User: What surface does this antibody Fv cover on its target, an ACT domain-containing protein from Fusobacterium?

Target: MTTLYIKARYTPWTLSRLMGLTSRLGILIRNISLDVEEKDSTISISFEEELSKSTHLKKQIERLVDVFEVKEA

Starting design: VH: QVQLVQSGAEVKKPGASVKVSCKASGYNFTDGSIHWVRQAPGQRLEWMGWIDPDKGYTRYSQKFQDRVTITRDTSTTTAYMELSSLRSEDTAVYYCALTDYEEGIDAFDIWGQGTMVTVSS VL: DIVMTQSPDSLAVSLGERATINCKSSQSLDDFIYGNNYLAWYQQKPGQPPNLLIYWASSRASGVPDRFSGSGSGTDFTLTISSLQAEDVAVYYCHQLFSIPLTFGGGTKVEIK

Structure prediction before any mutation:
């Protein structure tokens, strides 16, 4: 079980870009939550995948527009 | 009317720094993201980085990460881009651009007029 | 980095004729949830900043004439000018807004034949 914490600017499209990326990479999401405060969002995403896929996903999320940082729990 | 007005042209020597300003008006400054894009003569547009004016968060192109700093002053509704350690290949027109100031548009729909920065010995 | 490749590099079209510009991205720009494609098209005339024509691959920006249309999805996108006017002489750029760096295509110069 890997959990990523994503800090991003909240826009109508922030979550959809993230979902497009996870779908493209074939990631099986176990849990996702979105917490919004004003124009900022914190997204937690939990999944079970091989280390190489998890590391690749983290790097790709870090490059999404509006994403400020990604931390692994 | 939504508008971005940039500072005037600059001539610099190699090794110097330049700071370009981008004054925003006609909207709530914290509602949109400000991006910086440059264009060398005859070349494609090149994205440099962006700032979220509300919290001051920035992201940079890895190419410029070590030399670019983007800031803003919310009291004057102005964003700034500073590029250090200038070289002749940094000669370009530098633009600021605005996105996301209205819900539903995810593109650079308002551009500043551009600031020519010339780096010559 | 997502590489954006435009073709052709230049294009000469008679007034009133159709101009077609292609753009390919090295990665899909589709969100697969809402069907949005994070691609924009800009027009740039000499000495001017770019001007937004199309966002989300096919949505026309406010004030842009009906002769401009965008289509495509995933990695393959097209800008079409259905009836070229004299004022359409410019360079056209595609641009992806999916992941940083937010890369542009190399441009397509459109001229009157």
């Amino acid at each position: 079980m890997t959990t990523l914490y994503i800090k991003a600017r909240y826009t109508p499209w922030t979550l959809s870009r993230l979902m497009g990326l996870t779908s493209r990479l074939g990631i099986l999401i176990r849990n996702i939550s979105l917490d919004v405060e004003e124009k900022d969002s914190t997204i937690s995403i939990s999944f079970e995948e091989e280390l190489s896929k998890s590391t690749h996903l983290k790097k790709q999320i870090e490059r999404l527009v509006d994403v400020f940082e990604v931390k692994e729990a | 009317q939504v508008q971005l007005v940039q500072s005037g042209a600059e001539v610099k020597k190699p090794g110097a720094s330049v700071k370009v300003s981008c004054k925003a008006s006609g909207y709530n400054f914290t509602d949109g993201s400000i991006h910086w894009v440059r264009q060398a003569p005859g070349q494609r547009l090149e994205w440099m980085g962006w700032i979220d004016p509300d919290k001051g968060y920035t992201r940079y192109s890895q190419k410029f990460q070590d030399r670019v700093t983007i800031t803003r002053d919310t009291s004057t509704t102005t964003a700034y881009m500073e590029l250090s350690s200038l070289r002749s290949e940094d000669t370009a027109v530098y633009y600021c651009a605005l996105t996301d100031y209205e819900e539903g548009i995810d593109a650079f729909d308002i551009w500043g007029q551009g600031t020519m920065v010339t780096v010559s010995s | 980095d997502i590489v954006m490749t435009q073709s052709p590099d230049s294009l000469a079209v008679s007034l009133g004729e159709r101009a077609t510009i292609n753009c390919k991205s090295s990665q899909s720009l589709d969100d697969f949830i809402y069907g949005n494609n994070y691609l924009a098209w800009y027009q740039q005339k000499p000495g001017q900043p770019p001007n937004l024509l199309i966002y989300w691959a096919s949505s026309r920006a406010s004030g842009v004439p009906d002769r401009f249309s965008g289509s495509g999805s995933g990695t393959d996108f097209t800008l079409t000018i259905s009836s070229l006017q004299a004022e359409d002489v410019a360079v056209y750029y595609c641009h992806q807004l999916f992941s940083i760096p937010l890369t542009f295509g190399g441009g397509t110069k459109v001229e009157i034949k």

Reply: The light chain (LC) covers a mostly helical, arginine-rich face around R17, R24 and R63. The heavy chain (HC) covers neighbouring strands and loops, including R9, E38 to D40, and F68. Binder residues carry HC or LC, target residues have no prefix, and numbering is sequential along each chain. All structures and outcomes here are computed predictions, untested by experiment.

User: Would LC L97G/S99Y strengthen how the binder grips the target?

Reply: Yes, predicted binding strengthens, and both mutations are kept. LC S99 rests against R63 alone, whereas tyrosine also reaches L64 and hydrogen-bonds to R24. LC G97 only grazes R17, where leucine makes a backbone hydrogen bond. This variant cannot separate the two contributions.

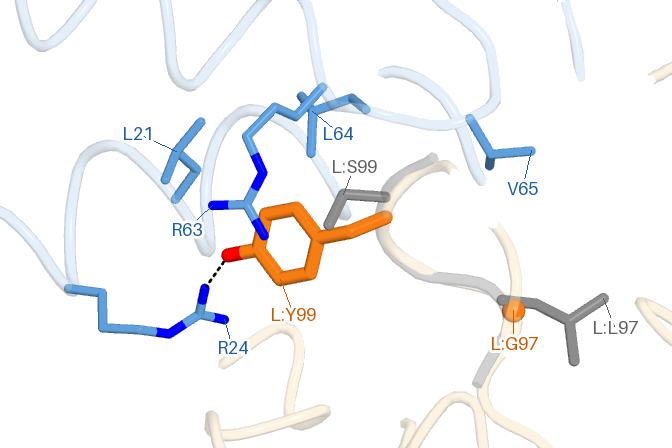
LC L97G/S99Y near R24, R63, L64 and V65, with old side chains gray, new ones orange and target residues blue. Each close-up shows one of several predicted models, with close polar atoms joined by dashes; some don't hold up in repeat predictions, and the text doesn't count them.

User: Does the HC N28T variant lose affinity?

Reply: No, predicted affinity is preserved. Neither residue makes lasting contact with the target from this spot in CDR-H1. The best design so far stays unchanged.

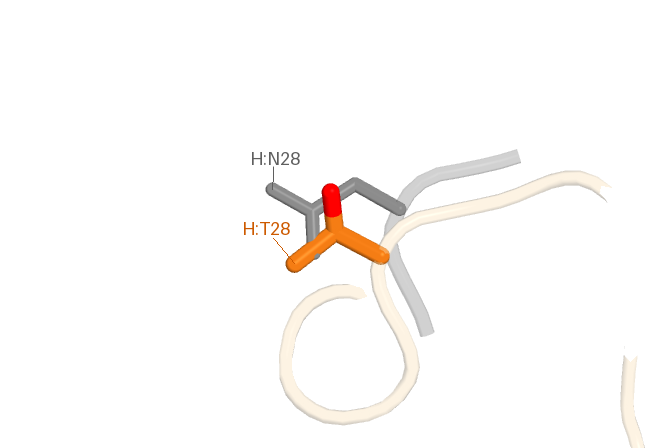
HC N28T, with no target residue near enough to draw.

User: If we make HC S33H/K55R, do we lose affinity?

Reply: No, modelled affinity is about level. Histidine lies against R9 in place of serine's hydrogen bond, and arginine adds a salt bridge to D40, which lysine already touches. HC D100 loses its salt bridge to R9, so gains and losses may cancel. Neither mutation is kept.

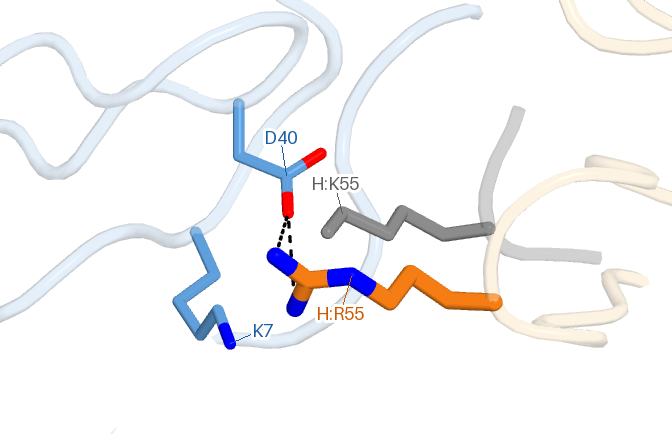
HC K55R beside K7 and D40.

User: Would HC D54Y strengthen the grip?

Reply: Yes, it strengthens predicted binding and carries forward. The CDR-H2 aspartate sits close to E38, another negative charge. Tyrosine instead hydrogen-bonds to E38 and lies along E38, K39 and D40. It probably helps both by removing repulsion and by covering this loop.

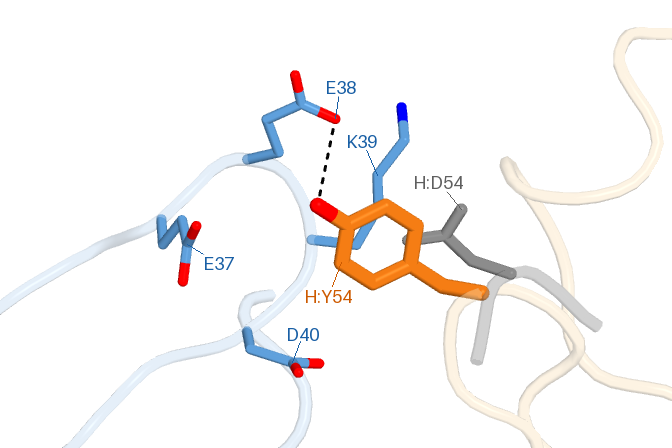
HC D54Y beside E38, K39 and D40.

User: Does the LC F98Y variant lose affinity?

Reply: No, it is predicted to gain affinity, and it becomes the best design so far. Either ring at this CDR-L3 position nestles against R17 and L64 while the backbone bonds to V65. Tyrosine adds hydrogen bonds to R24 and the backbone of R17, suggesting that its hydroxyl finds polar partners without disturbing the fit.

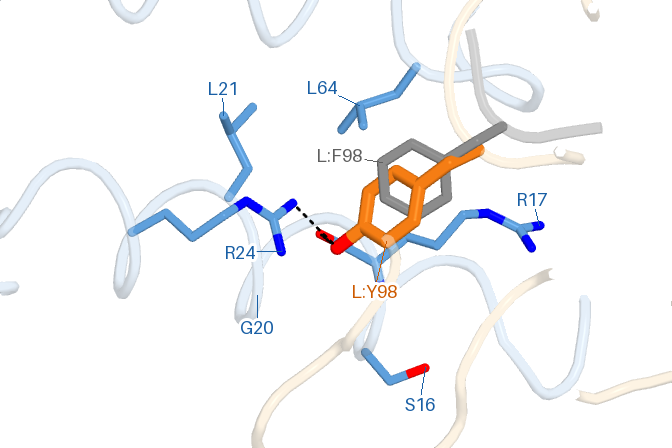
LC F98Y among R17, R24 and L64.

User: If we make HC D31G/P53I with LC I33R, do we lose affinity?

Reply: Yes, computed affinity falls, so all three are dropped. HC G31 trades a salt bridge with K39 for a backbone hydrogen bond to R9, and HC I53 loses proline's faint contact with R9. LC R33 gives up isoleucine's hydrophobic contact with M19. Any of these could contribute.

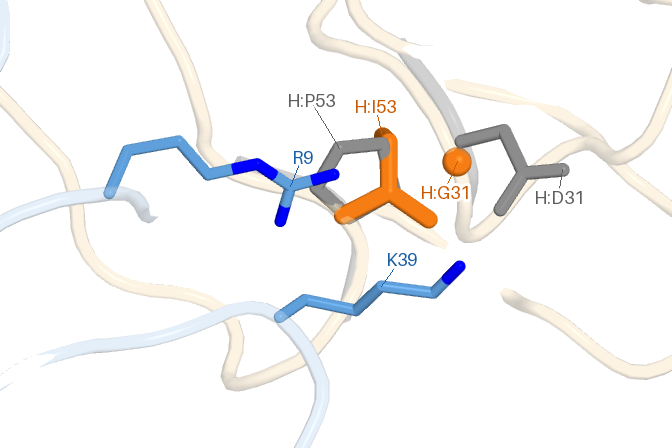
HC D31G/P53I near R9 and K39.

User: Would HC T99R tighten the binder's hold?

Reply: Yes, modelled binding strengthens, and the mutation stays. Threonine has no steady partner on the target, but arginine reaches from CDR-H3 to form a salt bridge with D66, and HC Y101 also settles against D66. That apparently outweighs the nearby positive charge of R17 and the loss of hydrogen bonds to S16 and V65 elsewhere.

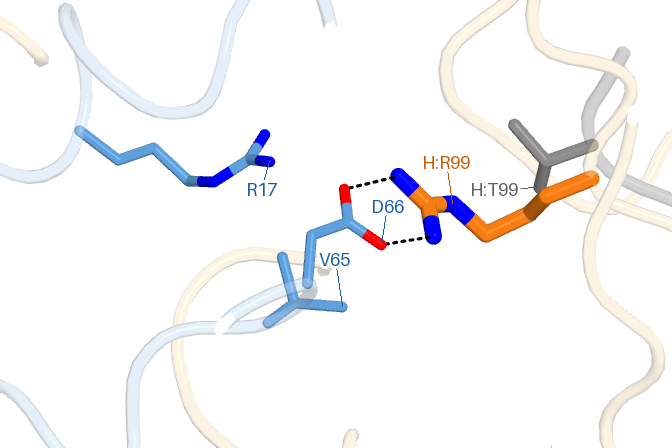
HC T99R with R17, V65 and D66.

User: Does the variant with HC D106N and LC I100V lose affinity?

Reply: Yes, predicted affinity is lost, and the pair is set aside. HC N106 still touches W13 but lacks the charge for aspartate's salt bridge to R17. LC V100 keeps the backbone hydrogen bond with R63, though its packing shifts from R63 to V65. Either change could be responsible.

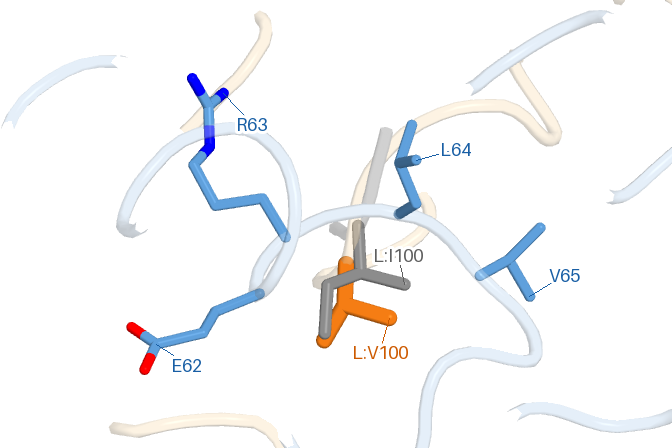
LC I100V beside R63, L64 and V65.

User: If we make HC K55G, do we lose affinity?

Reply: No, affinity is expected to hold. Glycine gives up lysine's salt bridge to D40, so that pairing seems dispensable, as surface salt bridges competing with water often are. The best design so far retains lysine.

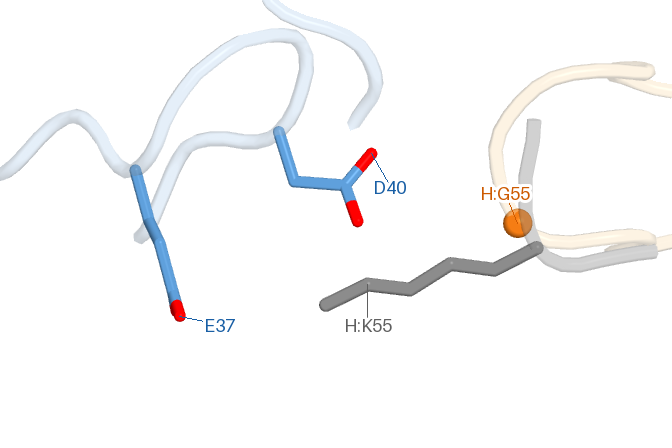
HC K55G near E37 and D40.

User: Would LC Y99S strengthen binding?

Reply: No, it weakens the predicted grip, so tyrosine stays. Serine still touches R63 but loses L64 and the hydrogen bond to R24, and neighbouring LC Y98 loses its bond to the R17 backbone. This reversal isolates one half of the earlier LC L97G/S99Y pair and supports a role for the tyrosine itself.

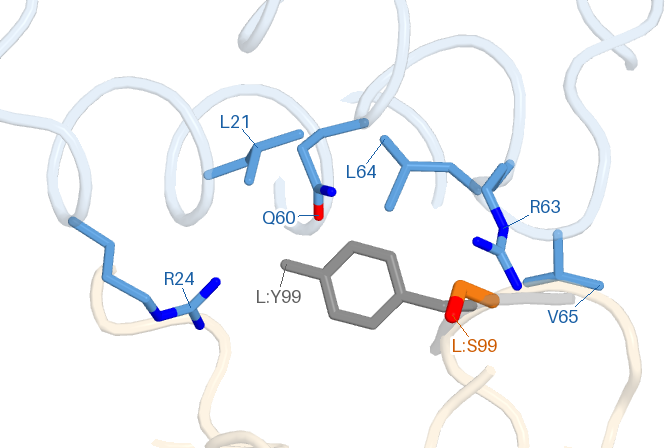
LC Y99S with R24, R63 and L64.

User: Does the HC D52W variant lose affinity?

Reply: No, computed affinity is preserved. Aspartate forms a salt bridge with R9 but sits near the negative D40. Tryptophan removes both interactions and spreads over R9, K39, D40 and F68. Elsewhere, HC D100 gains a salt bridge to R9 while HC R99 loses its own to D66. The exchanges seem to balance, and aspartate is retained.

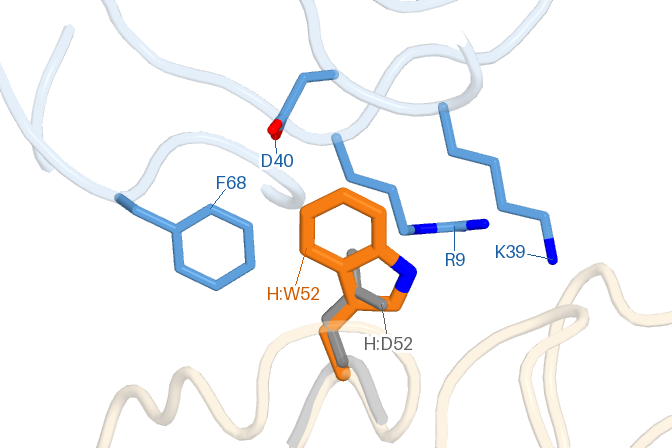
HC D52W among R9, K39, D40 and F68.

User: If we make HC E102Y/D106N with LC F32N, do we lose affinity?

Reply: No, we gain predicted affinity, and all three carry forward. HC Y102 hydrogen-bonds to R9, where glutamate has no stable contact. HC N106 loses the R17 salt bridge and only brushes W13. LC N32 gives up phenylalanine's packing against S23 and R24, while adjacent LC I33 gains contact with S16 and G20. The new tyrosine is a plausible contributor, but no mutation is isolated, and HC D106N now appears in both a gain and a loss.

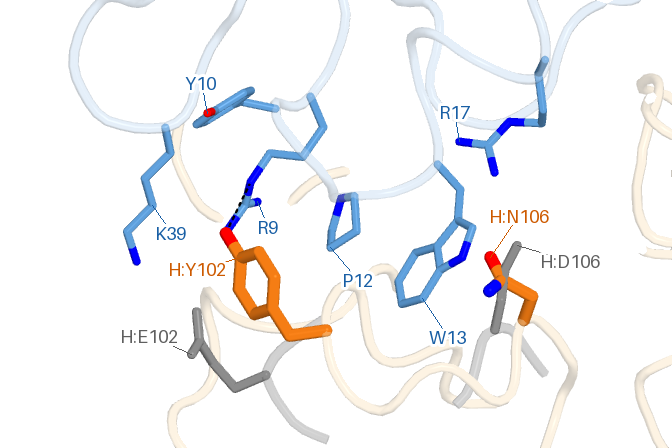
HC E102Y/D106N near R9, W13 and R17.

User: Would HC G104P with LC Y38R/Y98T strengthen the grip?

Reply: No, the modelled grip weakens, and none is kept. Proline makes fuller contact with W13 than glycine does. However, both LC tyrosines lie against R17 and hydrogen-bond to it. LC R38 puts a like charge there instead, and LC T98 retains only the backbone bond to V65. Disrupting the surroundings of R17 is the likely cost.

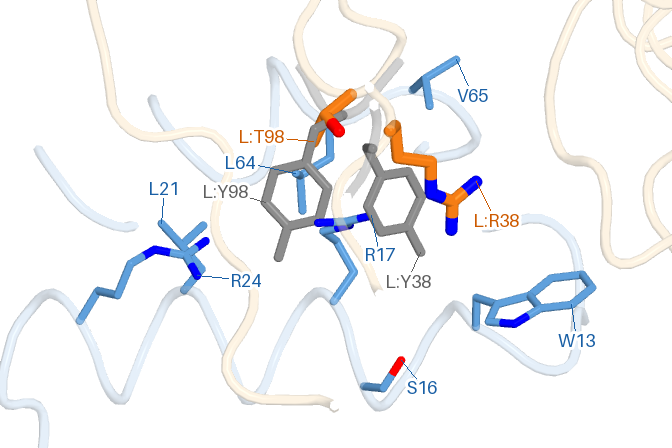
LC Y38R/Y98T near R17, L64 and V65.

User: Does the variant with HC W50G and LC Y98F lose affinity?

Reply: Yes, it loses predicted affinity and is discarded. Glycine removes the broad ring that covers D66 and F68, and phenylalanine lacks the hydroxyl that bonds to the R17 backbone. The earlier LC F98Y result suggests that the hydroxyl matters, so the loss cannot be assigned to HC W50G alone.

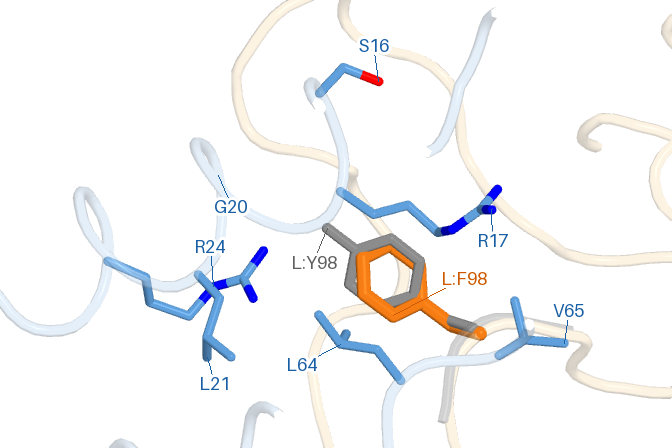
LC Y98F beside R17, L64 and V65.

User: If we make HC Y101H with LC Y38D, do we lose affinity?

Reply: Yes, computed affinity falls, and both tyrosines stay. HC Y101 lies across R9, T11 and D66, whereas histidine holds no steady contact. LC D38 replaces tyrosine's packing and hydrogen bond to R17 with a salt bridge. That apparently fails to offset the losses, which include the bridge from HC R99 to D66.

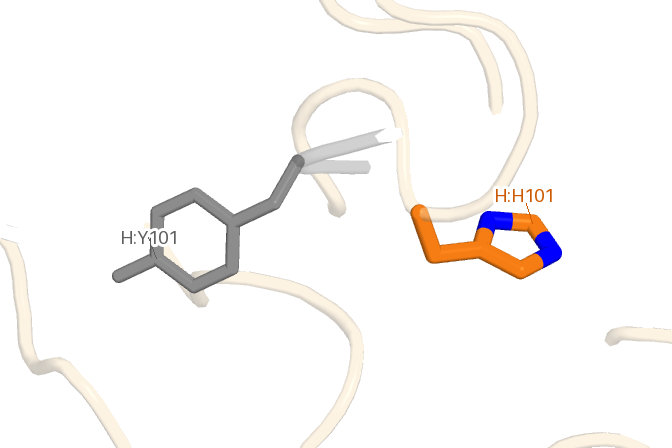
HC Y101H, with the old binder laid onto the new pose and no target residue near enough to draw.

User: Which design is best overall, and what does this target want from a binder?

Reply: The best carries HC D54Y/T99R/E102Y/D106N and LC F32N/L97G/F98Y/S99Y. It is predicted to bind far better than the starting design, with a confidently modelled interface.

Final design: VH: QVQLVQSGAEVKKPGASVKVSCKASGYNFTDGSIHWVRQAPGQRLEWMGWIDPYKGYTRYSQKFQDRVTITRDTSTTTAYMELSSLRSEDTAVYYCALRDYYEGINAFDIWGQGTMVTVSS VL: DIVMTQSPDSLAVSLGERATINCKSSQSLDDNIYGNNYLAWYQQKPGQPPNLLIYWASSRASGVPDRFSGSGSGTDFTLTISSLQAEDVAVYYCHQGYYIPLTFGGGTKVEIK

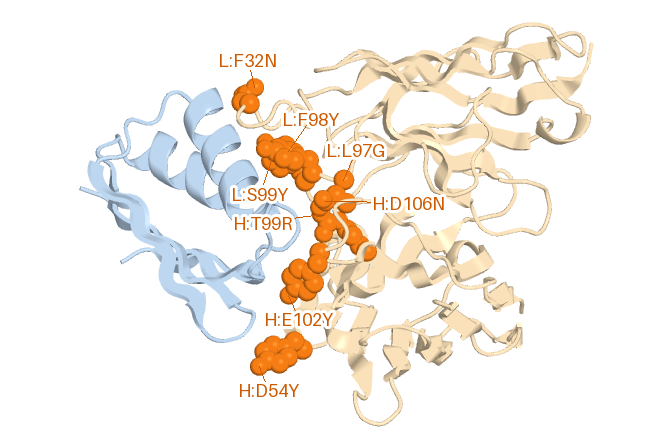
The final complex, with the target pale blue, the binder pale orange and side chains that differ from the start as orange spheres.

The predictions favor tyrosines that both pack and hydrogen-bond on this charged surface. The clearest cases are HC Y54 at E38, LC Y98 at R17 and L64, and LC Y99 at R24, R63 and L64. They also favor the long, positive HC R99 reaching D66.

Combined mutations give less direct support for keeping the aromatic HC W50, HC Y101 and LC Y38 and the hydrophobic LC I33 and LC I100, and for HC Y102 near R9. Backbone hydrogen bonds from LC Y98 to V65 and LC I100 to R63 appear to anchor CDR-L3.

The predictions argue against an acid at HC 54, small residues in place of the CDR-L3 tyrosines, and removing the rings around R17. Charge pairing alone is a poor guide: HC D52 and HC K55 can each give up a salt bridge with little change in predicted affinity.